The target is a helix-turn-helix domain-containing protein from Pseudomonadota.

Target sequence: MQTKEFGKRLRAARERSNLTQERLGMELGVSKTTVSSWELGNDPPRFSYLLELKRVLDVSLDELVYGHDADLREAQTITTSDDGEVALIKAYRRLTIKRRKALLGLIEE

Starting nanobody, numbered sequentially along the chain: EVQLVESGGGVVQPGGSLRLSCVASRIIVSSNVMAWYRQTPGNQRDWLATINTFGNTYYADSVKGRFTVSRDNAKNTVYLQMNSLRPEDTALYYCRDVRGGYWGQGTLVTVSS

In silico complex, binder last:
């Protein structure tokens, strides 16, 4: 779910910047097909590309992760006994607020 | 700490050529996506050229056919060969590690008669 919504917001940000998929890909050193796959939600960009996408598209990571309705989402409580999920939450809690926001948009279910 | 050091800038006449160098430390240029940008006062940095880990090169329309990005893996250096320089190419030129988000300090190119 988040991958497709992220892809839609990525496409919207690219279009607002008047960039084709090809032109964006050239600057990032990836193919047009790679950018298309990101926008369709087939594959997320590697984490290392998020900061460059923010810079090139002049968009906040909060916008990419949550869009315009990010502040309107209700808080959700998730209960888990999965050791991997607990480890992820602990690692997330050690991140700075800036890095927490950067990570949230890339997490797939 | 990653450092990118540009050099090779200077004053050149219109139609002239320069080769810029970007020497990297603590990253390997052939294992990273490397790019060149330039900036004039009061403006955003403009993308010029990218070389990816496979050696594929990409160019902005404004410089395609005049500029060539390359690298020398033994020297851990990325180059920008600039030919047929025009006064509008006058700018501060930056090397960038695209995925790492690192910038160099820049090297000034001035094209004037």
């Amino acid at each position: 779910m988040q991958t497709k919504e992220f892809g839609k917001r990525l496409r919207a940000a690219r279009e607002r910047s008047n960039l084709t998929q090809e032109r964006l890909g050239m600057e990032l050193g990836v193919s047009k097909t790679t950018v298309s796959s990101w926008e369709l939600g087939n594959d997320p960009p590697r984490f290392s590309y998020l900061l460059e996408l923010k810079r090139v598209l002049d968009v906040s990571l909060d916008e990419l992760v949550y869009g315009h309705d990010a502040d309107l989402r209700e808080a959700q409580t998730i209960t888990t006994s999965d050791d991997g999920e607990v480890a992820l939450i602990k690692a997330y809690r050690r991140l700075t607020i800036k890095r927490r926001k950067a990570l949230l948009g890339l997490i797939e279910e | 700490e990653v450092q990118l050091v540009e050099s090779g800038g200077g004053v050149v006449q219109p139609g002239g050529s320069l080769r810029l160098s970007c020497v990297a430390s603590r990253i390997i240029v052939s294992s990273n996506v490397m790019a060149w940008y330039r900036q004039t006062p009061g403006n955003q940095r403009d993308w010029l050229a990218t070389i990816n880990t496979f050696g594929n090169t990409y160019y902005a329309d404004s410089v395609k056919g005049r500029f060539t990005v390359s690298r020398d893996n033994a020297k851990n250096t990325v180059y920008l060969q600039m030919n047929s320089l025009r006064p509008e190419d006058t700018a501060l030129y930056y090397c960038r590690d695209v995925r790492g988000g690192y910038w160099g300090q820049g090297t000034l190119v001035t094209v004037s008669s």

All structures and binding outcomes here are computed predictions, and none has been tested by experiment.

## Mutant 1: positions 50, 58 and 98

From what the model says, T50->H, Y58->L and V98->I together likely diminish binding. In the parent sequence, the best design so far, CDR2 residue T50 hydrogen-bonds to the backbone of target M26 and E27, while Y58 lies against target M26 and G29. In CDR3, V98 touches target L28 and E52.

The mutant docks differently: H50 bonds to the backbone of target G29, L58 moves to target S31, and I98 to target M26 and E27. The CDR2 swaps may disturb the fit around the helix end, but none is tested alone.

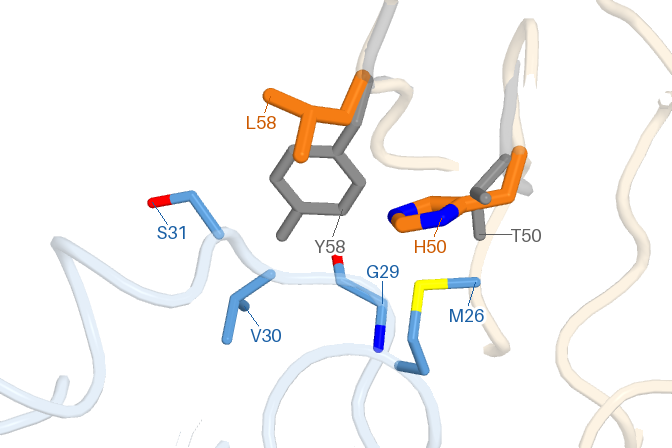
T50->H and Y58->L near target M26, G29, V30 and S31, with the old binder laid onto the new pose (old side chains gray, new ones orange, target residues blue). In every panel, a dashed line is a polar contact in that particular model; the text follows the consensus of the predictions, so the two can differ.

## Mutant 2: positions 32 and 98

The mutant with N32->S and V98->I is predicted to be affinity-enhancing. Binder position 32, in CDR1, has no lasting target contact before or after. I98 keeps valine's partners, target L28 and E52, and its extra carbon may fill that space better, although the contacts do not show which swap helps. Both enter the parent sequence.

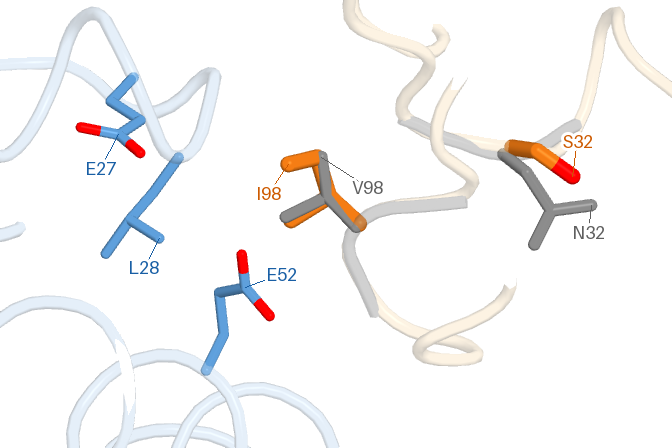
V98->I and N32->S with target E27, L28 and E52.

## Mutant 3: positions 52, 56 and 58

As far as predicted binding goes, combining N52->T, N56->R and Y58->F in CDR2 is detrimental. Binder N52 hydrogen-bonds to the backbone of target G29, in a loop; the shorter threonine touches G29 without bonding. F58, lacking tyrosine's hydroxyl, keeps target M26 but loses G29. Position 56 makes no stable contact either way.

Elsewhere, binder W103 gains contact with target R55, and binder T50 stops packing against target E27. A looser hold on the loop plausibly explains the decline, and the parent stays.

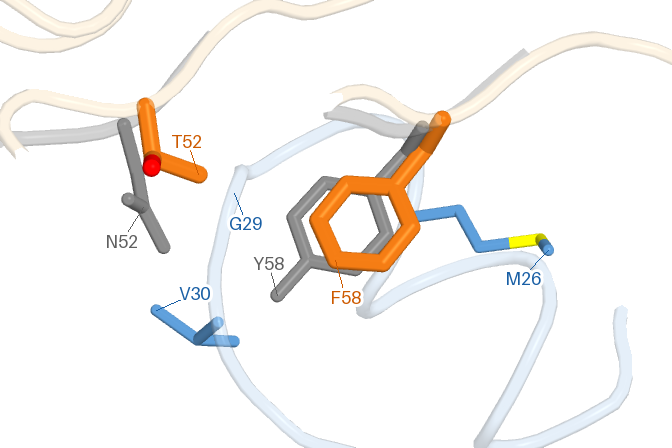
Y58->F and N52->T beside target M26, G29 and V30.

## Mutant 4: positions 33, 56 and 57

For V33->R, N56->R and T57->I, the computed call is much worse, and the binder can no longer be placed reliably. V33, in CDR1, only grazes target L28, G29 and Y49, while binder positions 56 and 57 have no regular partners. A long, charged arginine may crowd the space at 33, but there are no trustworthy new contacts to confirm this.

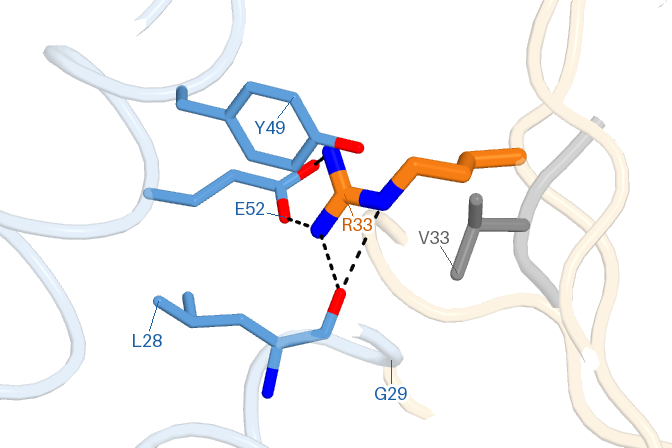
V33->R with target L28, G29, Y49 and E52.

## Mutant 5: positions 59 and 96

Swapping Y59->A and R96->Y yields a binder expected to grip the target far less firmly than the parent sequence, with no dependable docking. Binder Y59 merely brushes target M26. R96, in CDR3, forms a salt bridge with target E52 and rests against target R55 despite their like charges. Tyrosine cannot make that salt bridge, so position 96 is the likelier culprit.

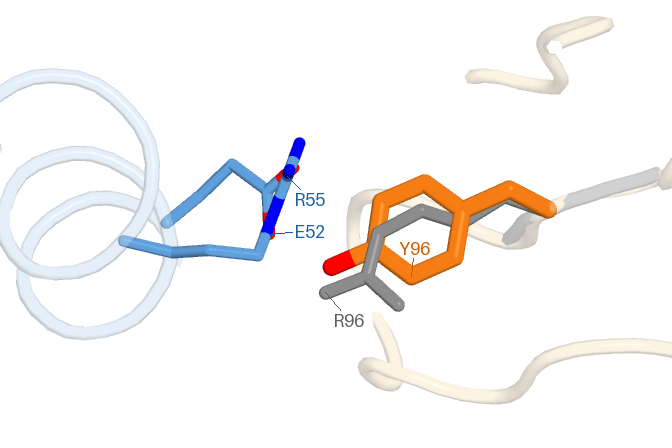
R96->Y near target E52 and R55, with the mutant laid onto the parent's pose.

## Mutant 6: positions 33, 58 and 96

Following V33->L, Y58->G and R96->P, the modelled complex shows severely impaired binding and an uncertain arrangement. Glycine removes the ring that covers target M26 and G29. Proline removes the charge that pairs with target E52 and may distort the base of CDR3. Leucine adds bulk near target L28 and Y49. Any of these could contribute.

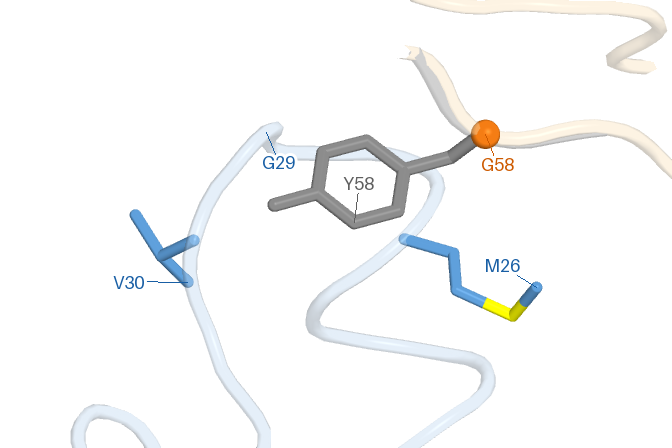
Y58->G near target M26, G29 and V30, with the mutant laid onto the parent's pose.

## Mutant 7: positions 52, 53 and 58

The model says that N52->T, T53->S and Y58->F likely diminish binding sharply, leaving no credible placement. The swaps at 52 and 58 repeat those of mutant 3, where they accompany weaker contact with target G29. Binder T53 has no steady partner, so the contacts do not explain the larger drop here.

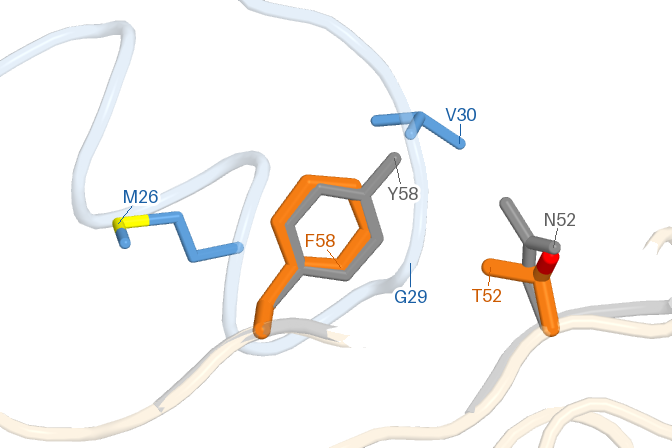
Y58->F and N52->T near target M26, G29 and V30, with the mutant laid onto the parent's pose.

## Mutant 8: positions 33 and 96

The pair V33->P and R96->K is computed to be affinity-lowering. K96 preserves the salt bridge with target E52 and remains near target R55, but no longer packs against it. P33 settles against target G29, and binder W103 picks up target R55.

Meanwhile CDR2 loosens: N52 loses its hydrogen bond to target G29, Y58 loses contact with that glycine, and T50 stops packing against target E27. Keeping the salt bridge is apparently not enough, and the parent is retained.

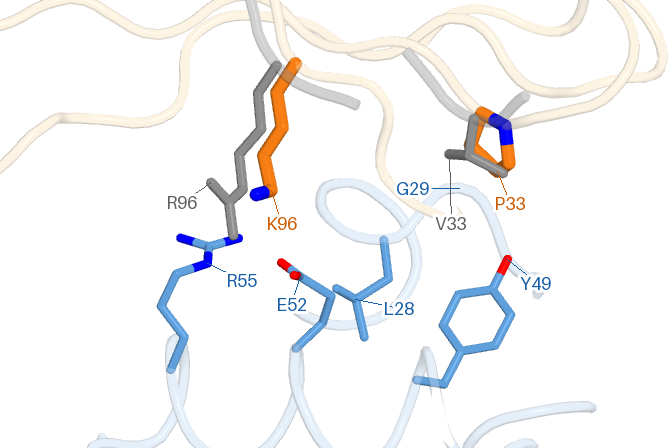
R96->K and V33->P with target L28, G29, Y49, E52 and R55.

## Mutant 9: positions 59, 98 and 99

For predicted binding, the combination of Y59->T, I98->L and R99->L is beneficial. Binder R99, in CDR3, lies against target S48 and Y49 but brings its positive charge close to target R46. Leucine keeps the packing and removes the likely repulsion.

L98 still touches target L28 and E52, and T59, like tyrosine, only skims target M26. Charge relief is thus the most plausible explanation, though it is not isolated. All three swaps join the parent sequence.

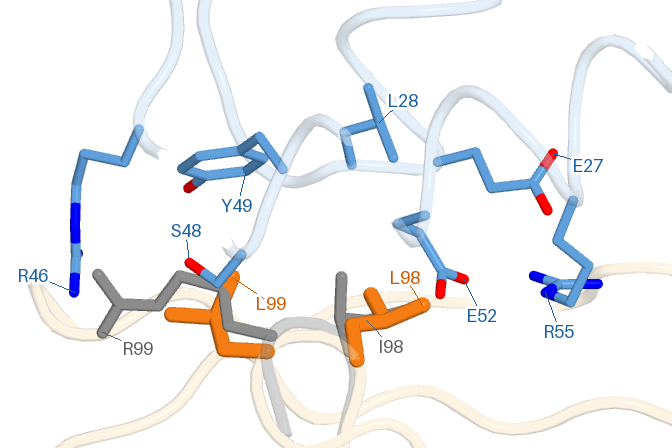
R99->L and I98->L with target E27, L28, R46, S48, Y49, E52 and R55.

## Mutant 10: positions 33, 57 and 98

On V33->N, T57->I and L98->I, the model's call is better. Where valine makes only glancing contact, binder N33 hydrogen-bonds to the backbone of target L28 and to target Y49. Its amide can both donate and accept hydrogen bonds, which suits this polar spot between the two helices.

I57 makes no lasting contact, I98 keeps target E52 but loses L28, and binder T50 gives up packing against target E27. The new bonds probably outweigh these losses, and this mutant becomes the parent sequence.

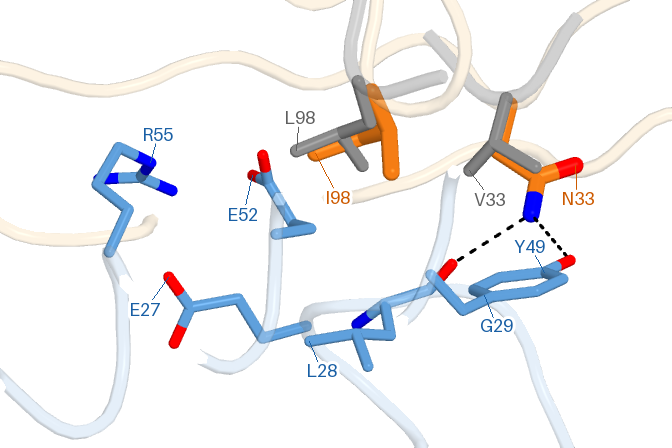
L98->I and V33->N with target E27, L28, G29, Y49, E52 and R55.

## Mutant 11: positions 50, 58 and 59

With T50->I, Y58->L and T59->I, the binder is predicted to hold the target far less firmly than its parent, and its position becomes unreliable. Isoleucine branches like threonine but lacks the hydroxyl suited to the backbone of target M26 and E27. Leucine removes the ring lying on target M26 and G29. These losses seem more important than the swap at binder 59, which scarcely meets the target.

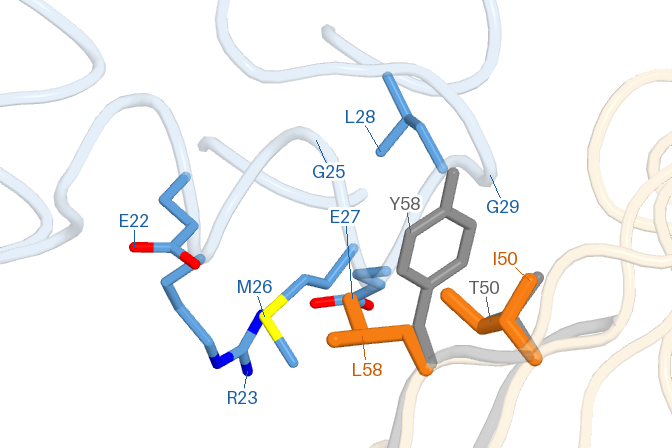
T50->I and Y58->L near target E22, R23 and G25 to G29, with the mutant laid onto the parent's pose.

## Mutant 12: positions 50 and 99

After T50->P and L99->I, the computed complex shows greatly impaired binding, with no settled geometry. Proline cannot donate a hydrogen bond to the backbone of target M26 or E27, and it fits poorly in a beta strand. Isoleucine branches closer to the backbone than leucine and may sit differently against target S48 and Y49. The two effects cannot be separated.

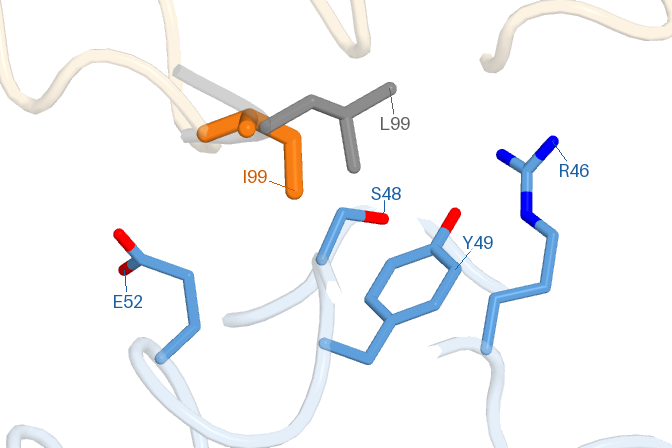
L99->I with target R46, S48, Y49 and E52.

## Mutant 13: positions 33, 58 and 99

According to the model, N33->A, Y58->D and L99->V likely weaken binding a great deal, and no convincing complex emerges. Alanine cannot reproduce asparagine's bonds to target L28 and Y49. Aspartate replaces the ring on target M26 with a charge, near the acidic target E27. Valine shortens the reach toward target S48 and Y49.

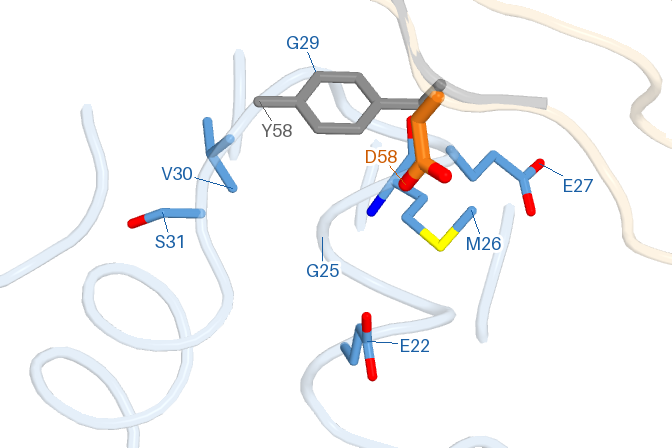
Y58->D near target E22, G25, M26, E27 and G29 to S31, with the mutant laid onto the parent's pose.

## Mutant 14: positions 33, 59 and 99

The mutant carrying N33->H, T59->L and L99->V is predicted to be strongly affinity-lowering, and its docking is unresolved. Histidine can hydrogen-bond, but its ring may not fit where asparagine meets target L28 and Y49. Valine again trims the side chain facing target S48 and Y49, while binder 59 has little contact to lose.

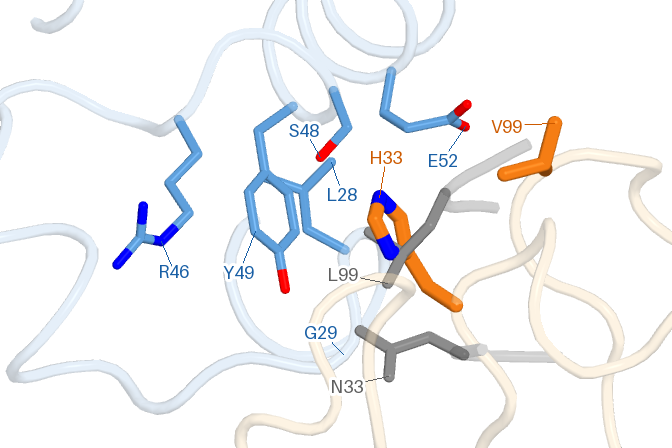
N33->H and L99->V with target L28, G29, R46, S48, Y49 and E52.

## Mutant 15: positions 33, 98 and 99

In terms of expected binding, N33->S, I98->L and L99->I are highly detrimental together, giving no trustworthy placement. Leucine at 98, facing target E52, is accommodated in mutant 9, so suspicion falls on the other swaps. Serine may be too short to span target L28 and Y49. At binder 99, every mutant with isoleucine or valine fares badly, though always alongside other swaps.

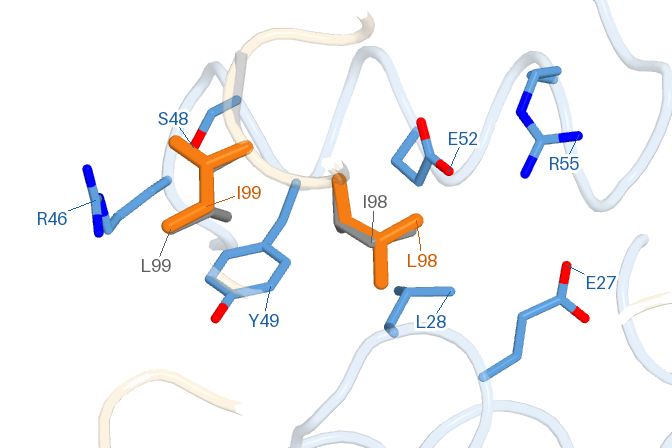
I98->L and L99->I near target E27, L28, R46, S48, Y49, E52 and R55, with the mutant laid onto the parent's pose.

## Mutant 16: positions 58, 96 and 98

For Y58->R, R96->I and I98->F, the predicted call is far worse, with the binder's location in doubt. Isoleucine at 96 cannot form the salt bridge with target E52, and phenylalanine adds bulk beside that same glutamate. Arginine at 58 trades the aromatic cover on target M26 and G29 for a flexible, charged chain. Both sides of the interface are probably disturbed.

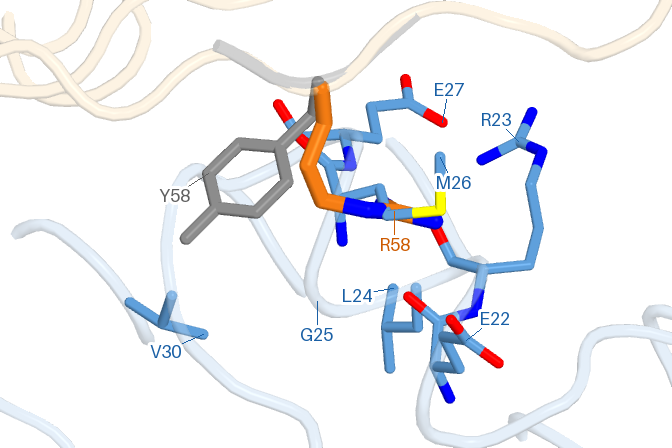
Y58->R near target E22 to E27 and V30, with the mutant laid onto the parent's pose.

## Mutant 17: positions 33, 52 and 59

Introducing N33->V, N52->Y and T59->L yields a binder modelled to grip much less firmly than the parent sequence, without a reliable fit. Valine at 33 gives up the bonds to target L28 and Y49, yet earlier parents dock with it, so it is unlikely to be the whole explanation. Tyrosine at 52 may be too large to bond to the backbone of target G29 as asparagine does. Binder 59 lies at the margin of the contact.

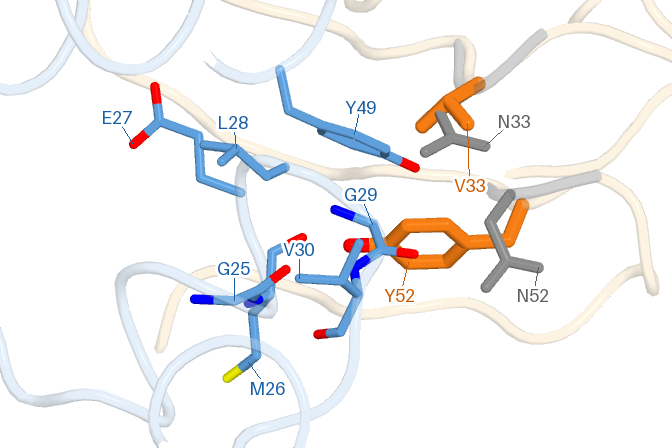
N52->Y and N33->V near target G25 to V30 and Y49, with the mutant laid onto the parent's pose.

## The resulting design

The best design is mutant 10, which carries N32->S, V33->N, T57->I, Y59->T, V98->I and R99->L relative to the start. It is predicted to bind far better than the starting nanobody, and its interface is modelled with confidence.

Final sequence: EVQLVESGGGVVQPGGSLRLSCVASRIIVSSSNMAWYRQTPGNQRDWLATINTFGNIYTADSVKGRFTVSRDNAKNTVYLQMNSLRPEDTALYYCRDILGGYWGQGTLVTVSS

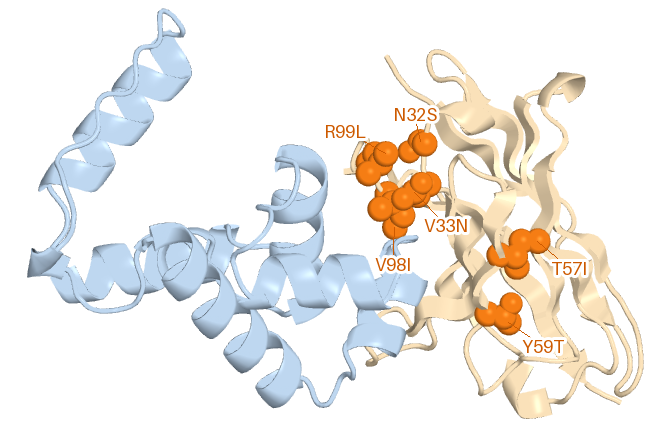
The whole final complex, with the target pale blue, the binder pale orange and side chains that differ from the start as orange spheres.

## What this target wants

Along target M26 to G29, where a helix ends in a loop, the predictions favor compact polar side chains that bond to the backbone: threonine at binder 50 and asparagine at 52 and 33, with N33 also reaching target Y49. Tyrosine at binder 58 covers target M26 and G29.

On the other helix, they favor arginine at binder 96 to pair with target E52, isoleucine or leucine at 98, and leucine at 99 against target S48 and Y49. The framework also contributes, though it is never varied: Y37 hydrogen-bonds to target E27 and R55, W47 lies against target R23, M26 and E27, and W103 against target R55.

The predictions disfavor replacing binder T50, N52, Y58 or R96, putting bulky residues at 33, and using either a positive charge near target R46 or a beta-branched side chain at 99. Because every mutant combines swaps, these preferences are inferences from recurring patterns.